Designing a minibinder against a stonustoxin subunit beta-like protein

A tryptophan in a surface loop was the landmark of this site on a stonustoxin subunit beta-like protein from Ovalentaria. Around it lay aliphatic side chains, a tyrosine, a histidine and a rim of charged residues. The starting binder had 63 residues and three helices.

Target sequence: LPSFRLEPAAERWLTPDLKKYSHQLTINTETMNRLLKLSHNKRKVTCVEKIQTHSYHSDRLSCPEVLCADGLTDRCYWEVQWSGDVNISLSYKRISRGESHEHSLFGKNNQSWSLYCSSQDGYAVWHNNSKISIPSSITKIVAVFVNYPAGILSFYKVSSGKLIHLHTFSTTFTEKLFPGFGFWSVNSSVILC

Starting binder sequence: MLERLKKKFLKLRDFLFNSNDSFFRRFMRLMLRLILQEYREENGDDDDDEEEIEELFEEFFRR

A model of the two together, with the target as the first chain:
Amino acid sequence: LPSFRLEPAAERWLTPDLKKYSHQLTINTETMNRLLKLSHNKRKVTCVEKIQTHSYHSDRLSCPEVLCADGLTDRCYWEVQWSGDVNISLSYKRISRGESHEHSLFGKNNQSWSLYCSSQDGYAVWHNNSKISIPSSITKIVAVFVNYPAGILSFYKVSSGKLIHLHTFSTTFTEKLFPGFGFWSVNSSVILC
Amino acid sequence: MLERLKKKFLKLRDFLFNSNDSFFRRFMRLMLRLILQEYREENGDDDDDEEEIEELFEEFFRR
């Protein structure tokens, strides 16, 4: 009989070369909520106290959130540096934009999935308003891997150049997924790596 | 007018209630700014008043 050999500790390396699927994210400024400010180089989004004068777009999110421009239908990997209290998310584009703010919050509906990252609270994941706390030490960079055809969404933290798995969602994706970011507090920020 | 703003605010607060997350009070204050701004844009008003925001927050958040 052929034997199947997996190194038990090597399960942490089930994702050894995800960086080959690296995807450069671009902020979709038409979706950007008016409490968010985009840096000049367009790589950093910060939640600010003063309402910004972004022009009207029907795609503008009604909570302190923003989507990226590219919809994902394949294998994709990206890293995000975060600060404060943020959501690192994926969402269908059709997420609510208006009448009931609670329906537009990433992770708090069935159209979005989030890794909540907080300097005070640590990590948690959210989908359909269900929370799973992730007991893991805080790092400044997290990573996301999506295998869209397989219905796999995995979150990691990056520590000393290595990926440490935080959580995997397994589901069936029925629409294009857009990376997104949510912000819970003033001065919270994300940087696209 | 103000009652509609309060209703939106309280609905969101109640939706987020019972969270152990440290952001809750700060986030609700931030959302009051958005909700108030949406109302002001619909009615043609344009001035923020930090004292008004603080007074409304204290009135609404505690019930």

Every structure and binding outcome here was computed, and none was measured.

The binder's first helix lay along target H101, E102, L105 and K108, and the following loop passed target Y116 and D121. Its second helix ran from the target's tryptophan, W184, across P64 and L35. Each design added mutations to the running best, initially the starting binder.

1. K11→R with R26→S appeared inconsequential for predicted binding. Binder R11 kept the lysine's salt bridge to target E102 but lost its hydrogen bond to S100. Binder S26 gave up both a salt bridge to target D85 and a hydrogen bond to S185, suggesting that these polar links contributed little. The starting binder was retained.

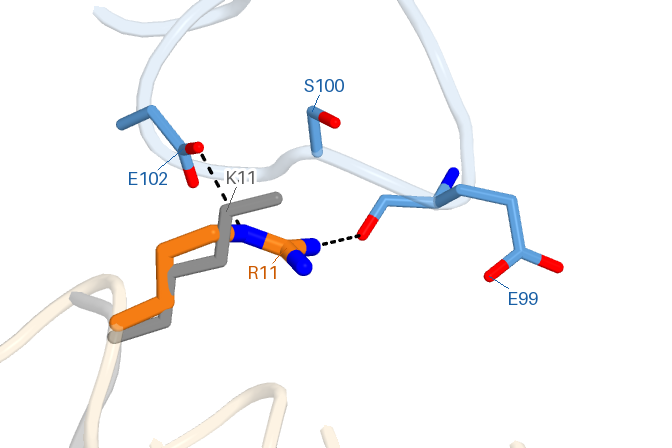
K11→R beside target E99, S100 and E102, with the old side chain gray, the new one orange and target residues blue. Each close-up shows one of several predicted models, with close polar atoms joined by dashes; a bond that most other predictions lack is treated as absent in the text.

2. With D21→F and L34→W in place, the binder was predicted to match the running best. Binder F21 escaped the like charge of target D121 and reached W126 and W184, but sacrificed a salt bridge to K131. Binder W34 exchanged target C63 and P64 for R34, I51 and a hydrogen bond to the S62 backbone. Gains and losses may have cancelled, and neither mutation was kept.

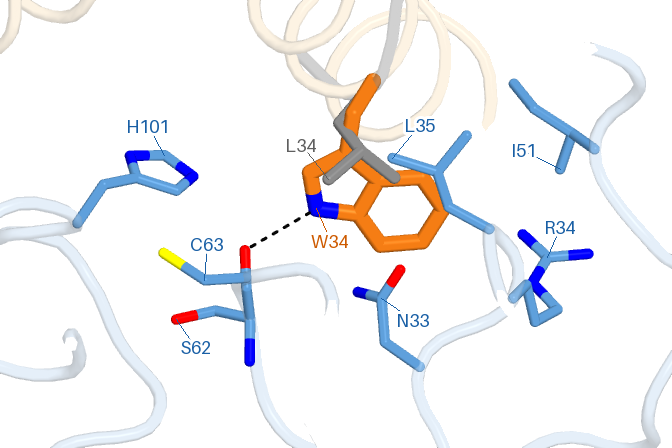
L34→W among target N33, R34, L35, I51, S62 and C63.

3. Should L16→E and L30→M be adopted, the model indicated, the target would be held more weakly. Binder E16 formed a salt bridge with target K108, but brought a carboxylate against the nonpolar L105 and W184. Binder M30 spread from target L35 to neighbors including C47, P64 and W184, while binder L34 lost target N33 and P64. Burying a charge or crowding the second helix may have outweighed the new contacts.

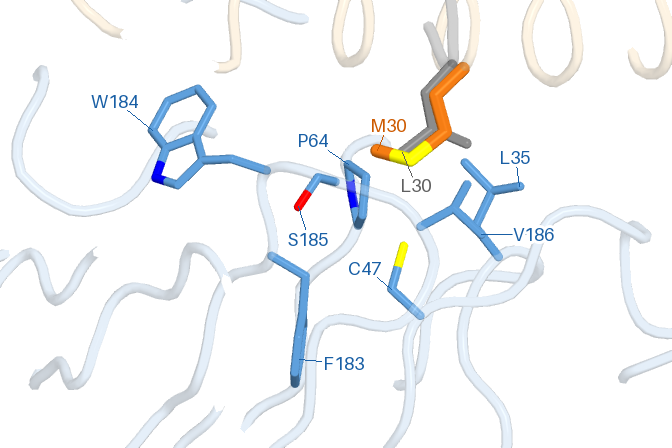
L30→M near target L35, C47, P64, W184 and V186.

4. D21→Q with F23→S appeared beneficial to predicted binding. Binder Q21 lay against target Y116 and W184, both previously touched by binder F23, while the small S23 sat by target D85 and W184. Position 21 lost its salt bridge to target K131 and its repulsion with D121. Binder S19 gained hydrogen bonds to target K108 and K131 and contact with W126. Less charge and bulk plausibly let the loop settle, and the pair became the running best.

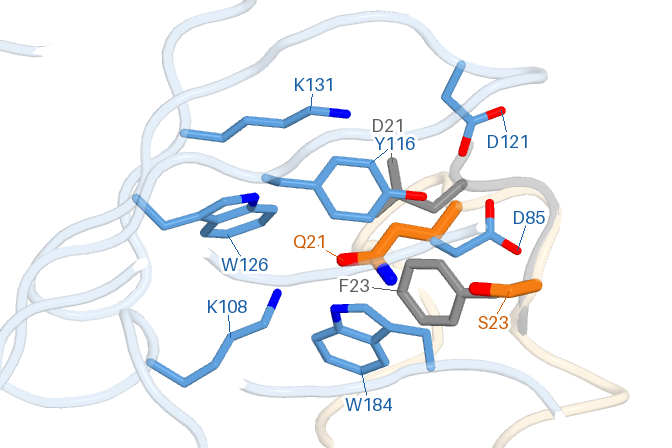
D21→Q and F23→S near target D85, Y116, D121, K131 and W184.

5. With F15→L and F27→A in place, the binder was predicted to underperform the running best by a wide margin. Binder L15 still met target E102 and K108 but no longer reached N129. Binder A27 made a backbone hydrogen bond with target W184, yet abandoned the P64 and L105 surface that the phenyl ring had covered. Lost nonpolar burial was the likely cost, though its division between the positions was unknown.

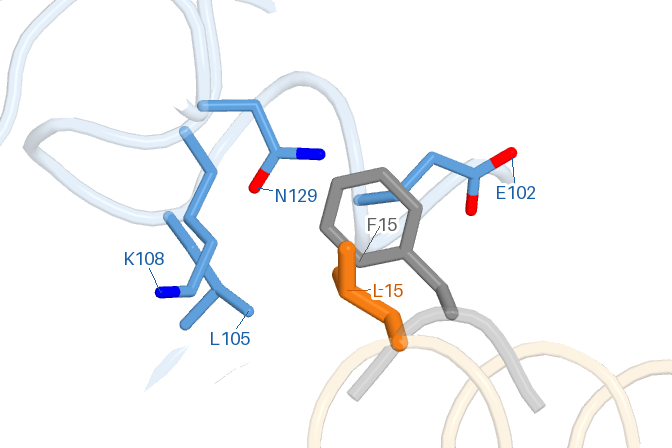
F15→L beside target E102, L105, K108 and N129.

6. Should S23→N and M31→I be adopted, the target was expected to be held about equally tightly. Binder N23 stayed beside target D85 and W184 and added a hydrogen bond to Y116. Binder I31 only grazed target C63 and P64, and lost the methionine's contact with H101. A modest polar residue seemed acceptable at 23, but the running best stood.

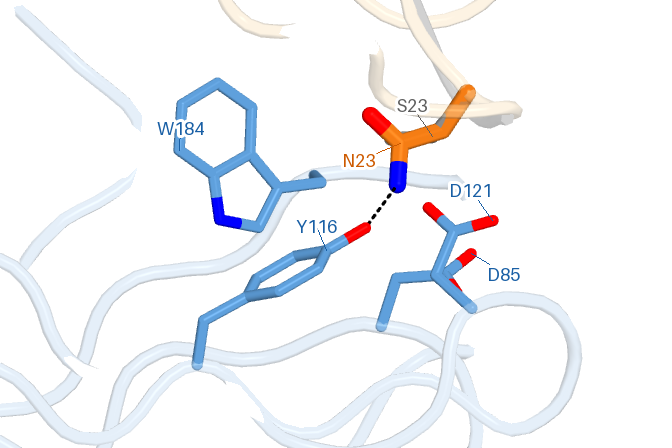
S23→N near target D85, Y116, D121 and W184.

7. N20→Y with E38→T appeared to make no real difference to predicted binding. Binder Y20, like the asparagine, merely brushed target D121 and K131. Binder T38 lost the glutamate's faint contact with target S62 and H101. Both side chains were peripheral, which probably explained the tolerance, and neither mutation was carried forward.

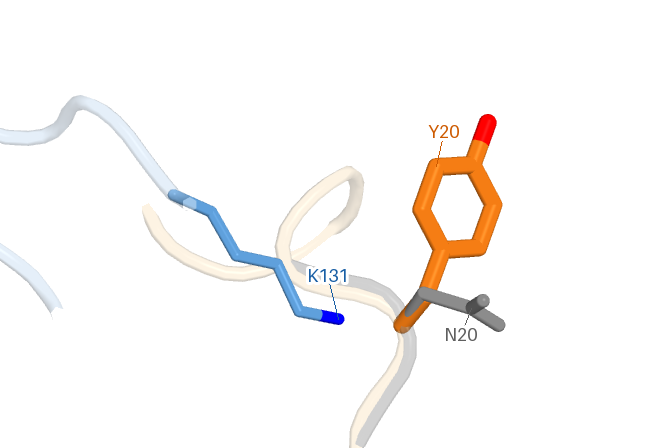
N20→Y beside target K131.

8. With L34→R and Q37→M in place, the binder fell short of the running best in the prediction. Binder L34 had nestled among target N33, L35, C63 and P64, but the arginine retained only L35. Binder M37 touched target I51 just as the glutamine had. The contacts pointed toward position 34, where a charged side chain may have suited the largely nonpolar patch poorly.

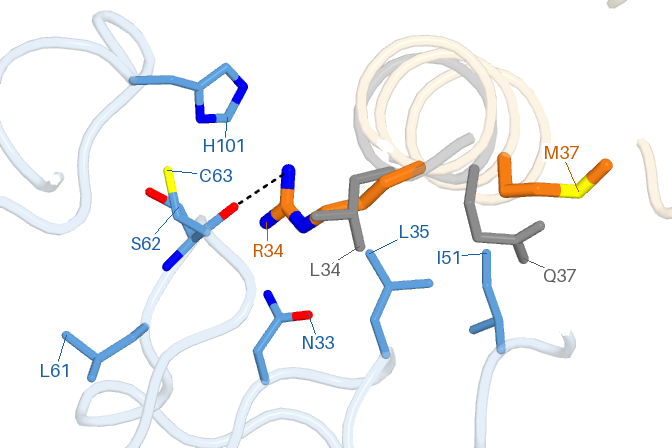
L34→R and Q37→M near target N33, L35, I51 and C63.

9. Should F27→L and L34→F be adopted, the target was predicted to be held far more weakly. Binder L27 kept target P64 and W184 but lost L105, and binder F34 kept target N33 and L35 but lost C63 and P64. Since the larger tryptophan had been tolerated at 34 in design 2, suspicion fell on the loss of the ring at 27, though the mutations were not separated.

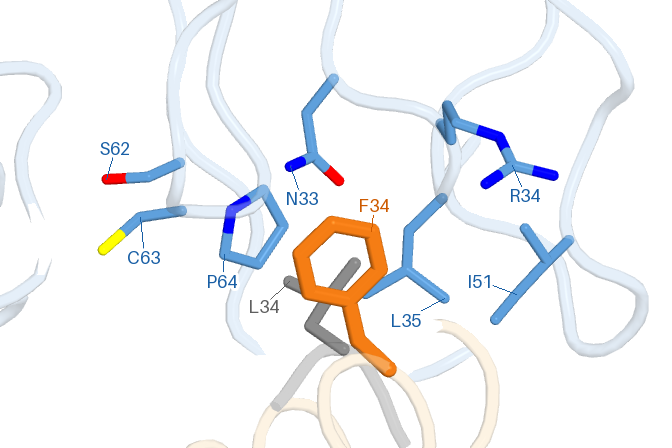
L34→F among target N33, L35, C63 and P64.

10. K11→I with L16→F appeared strongly detrimental to predicted binding. Binder I11 could not form the lysine's salt bridge and scarcely reached target E102. Binder F16 stayed against target L105 and K108 but lost W184, as did binder S23. The missing charge pair and a ring too bulky for the leucine's space could both have contributed.

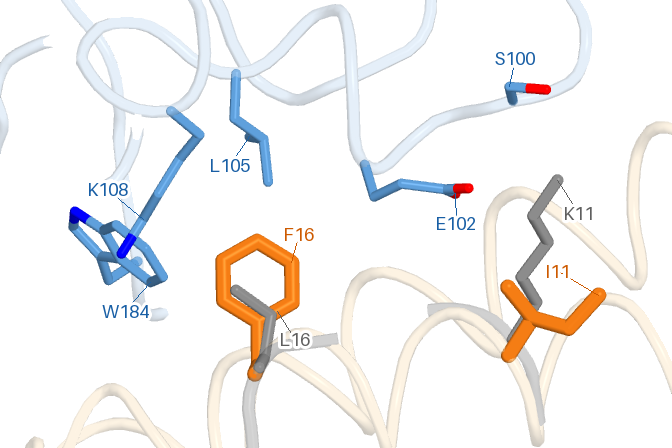
L16→F and K11→I near target E102, L105, K108 and W184.

11. With L16→F and R26→K in place, the binder was computed to underperform the running best. Binder K26 preserved the salt bridge to target D85, and binder F16 kept all the leucine's partners. However, binder F15 lost target N129, and binder S23 again left target W184. As position 26 had tolerated serine, the likelier cause was the ring at 16 displacing its neighbors.

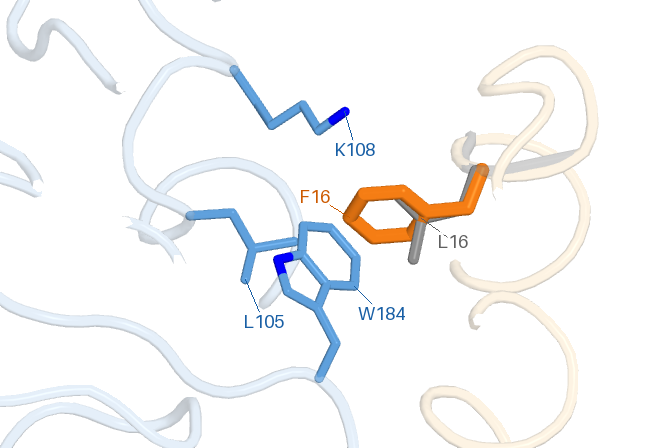
L16→F against target L105, K108 and W184.

12. Should S23→M and L30→K be adopted, the predicted hold on the target would be far weaker. The binder could not be placed reliably, so no new contacts could be read. Binder S23 had sat by target D85 and W184, and binder L30 against target L35, S185 and V186. Renewed bulk at 23 or a charge on the nonpolar surface at 30 might have been responsible.

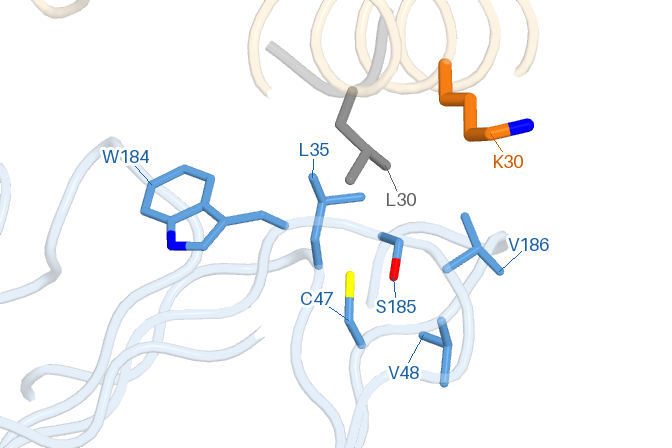
L30→K with target L35, C47, W184, S185 and V186.

13. K8→Q with L12→K appeared detrimental to predicted binding. Binder Q8 remained against target E99. Binder K12 hydrogen-bonded to the backbone of target H101 in place of the leucine's close packing there, and binder K11 lost its salt bridge to target E102. The first helix seemed to need a nonpolar residue at 12, although the charge removed at 8 may also have mattered.

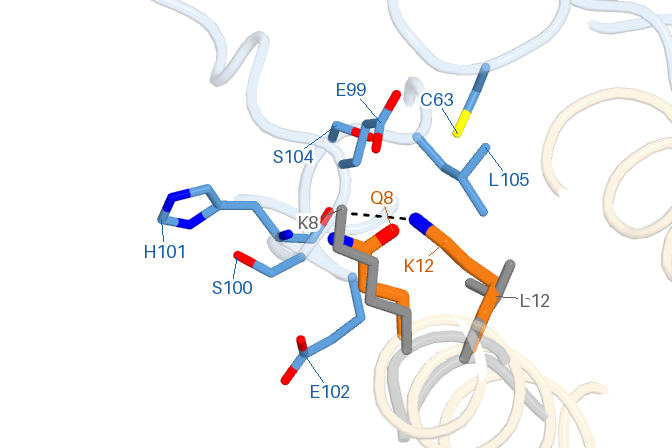
L12→K and K8→Q near target E99, S100, H101 and E102.

14. With I35→F and I53→L in place, the binder was predicted to outperform the running best. Binder F35 met target H101 as the isoleucine had, now with a ring suited to lying against an imidazole. Binder K8 also reached target H101 and formed a salt bridge with E99, while binder K11 hydrogen-bonded to target S100. Position 53, in the third helix, made no lasting target contact with either side chain, so F35 was the likelier contributor, though an indirect effect remained possible. The pair became the running best.

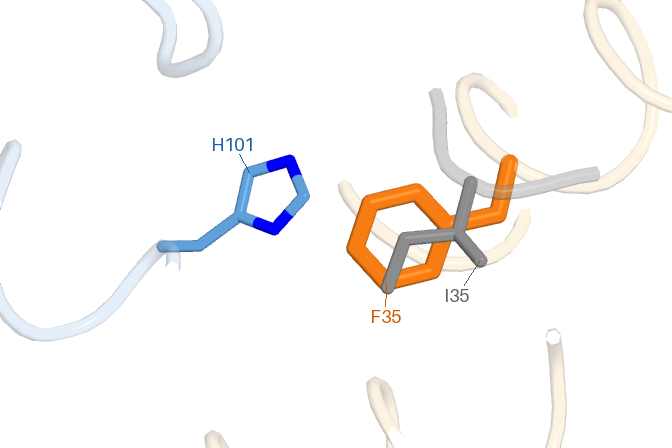
I35→F beside target H101.

15. Should K11→R and R26→S be adopted in this new background, the target was expected to be held about equally tightly. Binder R11 kept the salt bridge to target E102 and moved its hydrogen bond from S100 to the E99 backbone. Binder S26 lost the links to target D85 and S185. As in design 1, either positive side chain seemed to serve at 11, and the running best was unchanged.

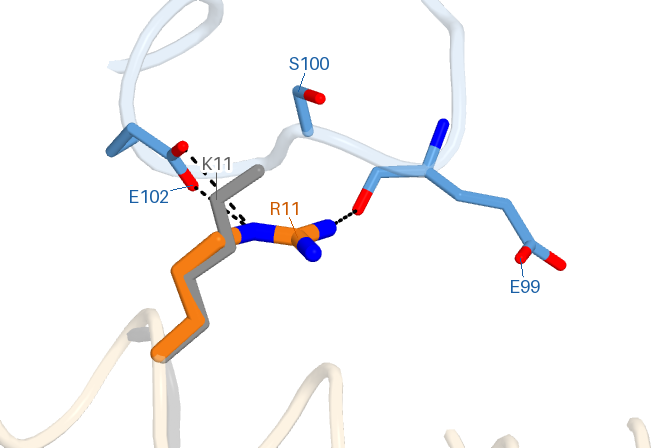
K11→R near target E99, S100 and E102.

16. R26→S with R33→I appeared neutral for predicted binding. Binder S26 again lost target D85, and binder I33 traded a salt bridge with target E49 for nonpolar contact with E49 and I51. Such charge pairs may have been worth little because water competes for them at the edge of an interface. Neither mutation was kept.

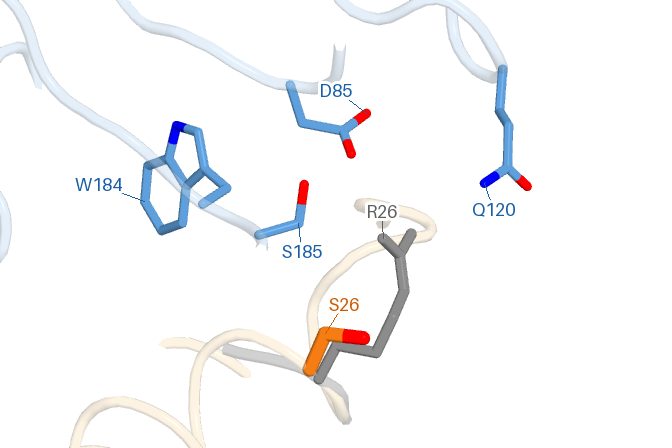
R26→S near target D85, Q120, W184 and S185.

17. With R26→S and D48→E in place, the binder was modelled as level with the running best. Binder S26 only skimmed target W184 and S185. Binder E48, in a loop, reached target K50 and formed a salt bridge that the shorter aspartate had lacked. Exchanging one charge pair for another brought no evident gain, and the running best stayed.

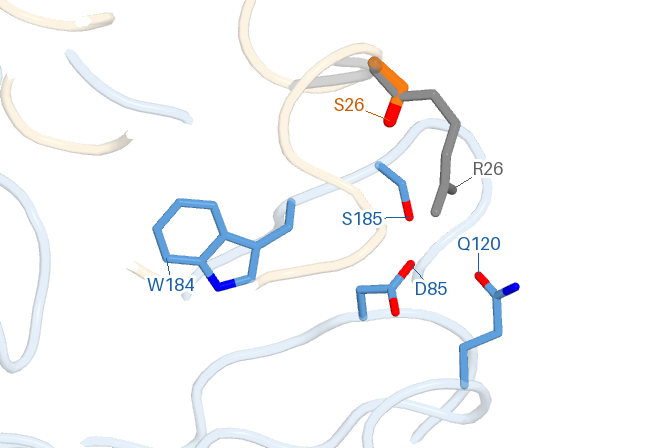
R26→S with target D85, Q120, W184 and S185.

18. Should K11→R and N20→G be adopted, the target was predicted to be held more weakly. Binder R11 kept its salt bridge to target E102. Binder G20 made a backbone hydrogen bond to target K131, but binder S19 lost its bonds to target K108 and K131, and binder Q21 left target Y116. Arginine at 11 and tyrosine at 20 had both been tolerated, so glycine's flexibility probably unsettled the loop.

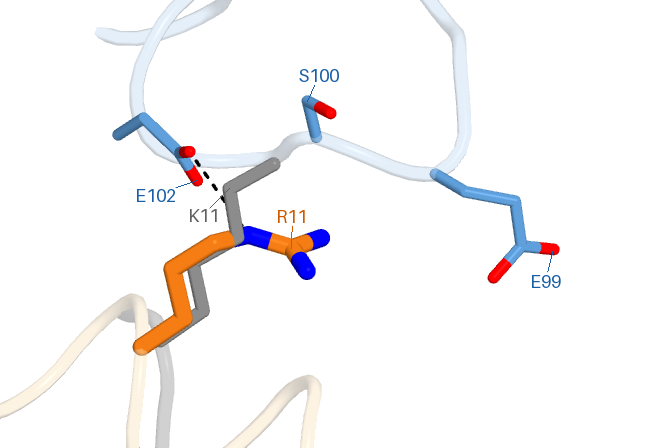
K11→R alongside target E99, S100 and E102.

The best overall was design 14, which carried D21→Q, F23→S, I35→F and I53→L. It was predicted to bind better than the starting binder, and its interface was modelled with confidence.

Final binder sequence: MLERLKKKFLKLRDFLFNSNQSSFRRFMRLMLRLFLQEYREENGDDDDDEEELEELFEEFFRR

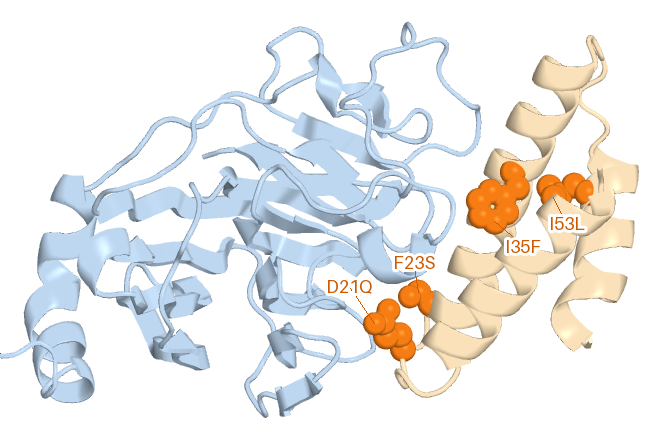
The whole final complex, with the target pale blue, the binder pale orange and the side chains that differ from the start as orange spheres.

The predictions favored a well-fitted nonpolar center, although paired mutations left each position's share uncertain. That center comprised binder F27 over target P64 and W184, L16 against target L105 and W184, F15 by target E102 and K108, and L30 and L34 beside target L35. Target H101 was best served by leucine at binder 12 and an aromatic ring at 35.

Around this center, the predictions favored a neutral glutamine at binder 21, a small polar residue at 23, and a loop that let binder S19 bond to target K108 and K131. Lysine or arginine at binder 11 suited target E102, whereas the salt bridges from binder 26 and 33 seemed dispensable. They argued against shrinking binder 15 or 27, a ring at 16, methionine or lysine at 30, charges at 12, 16 or 34, and glycine at 20.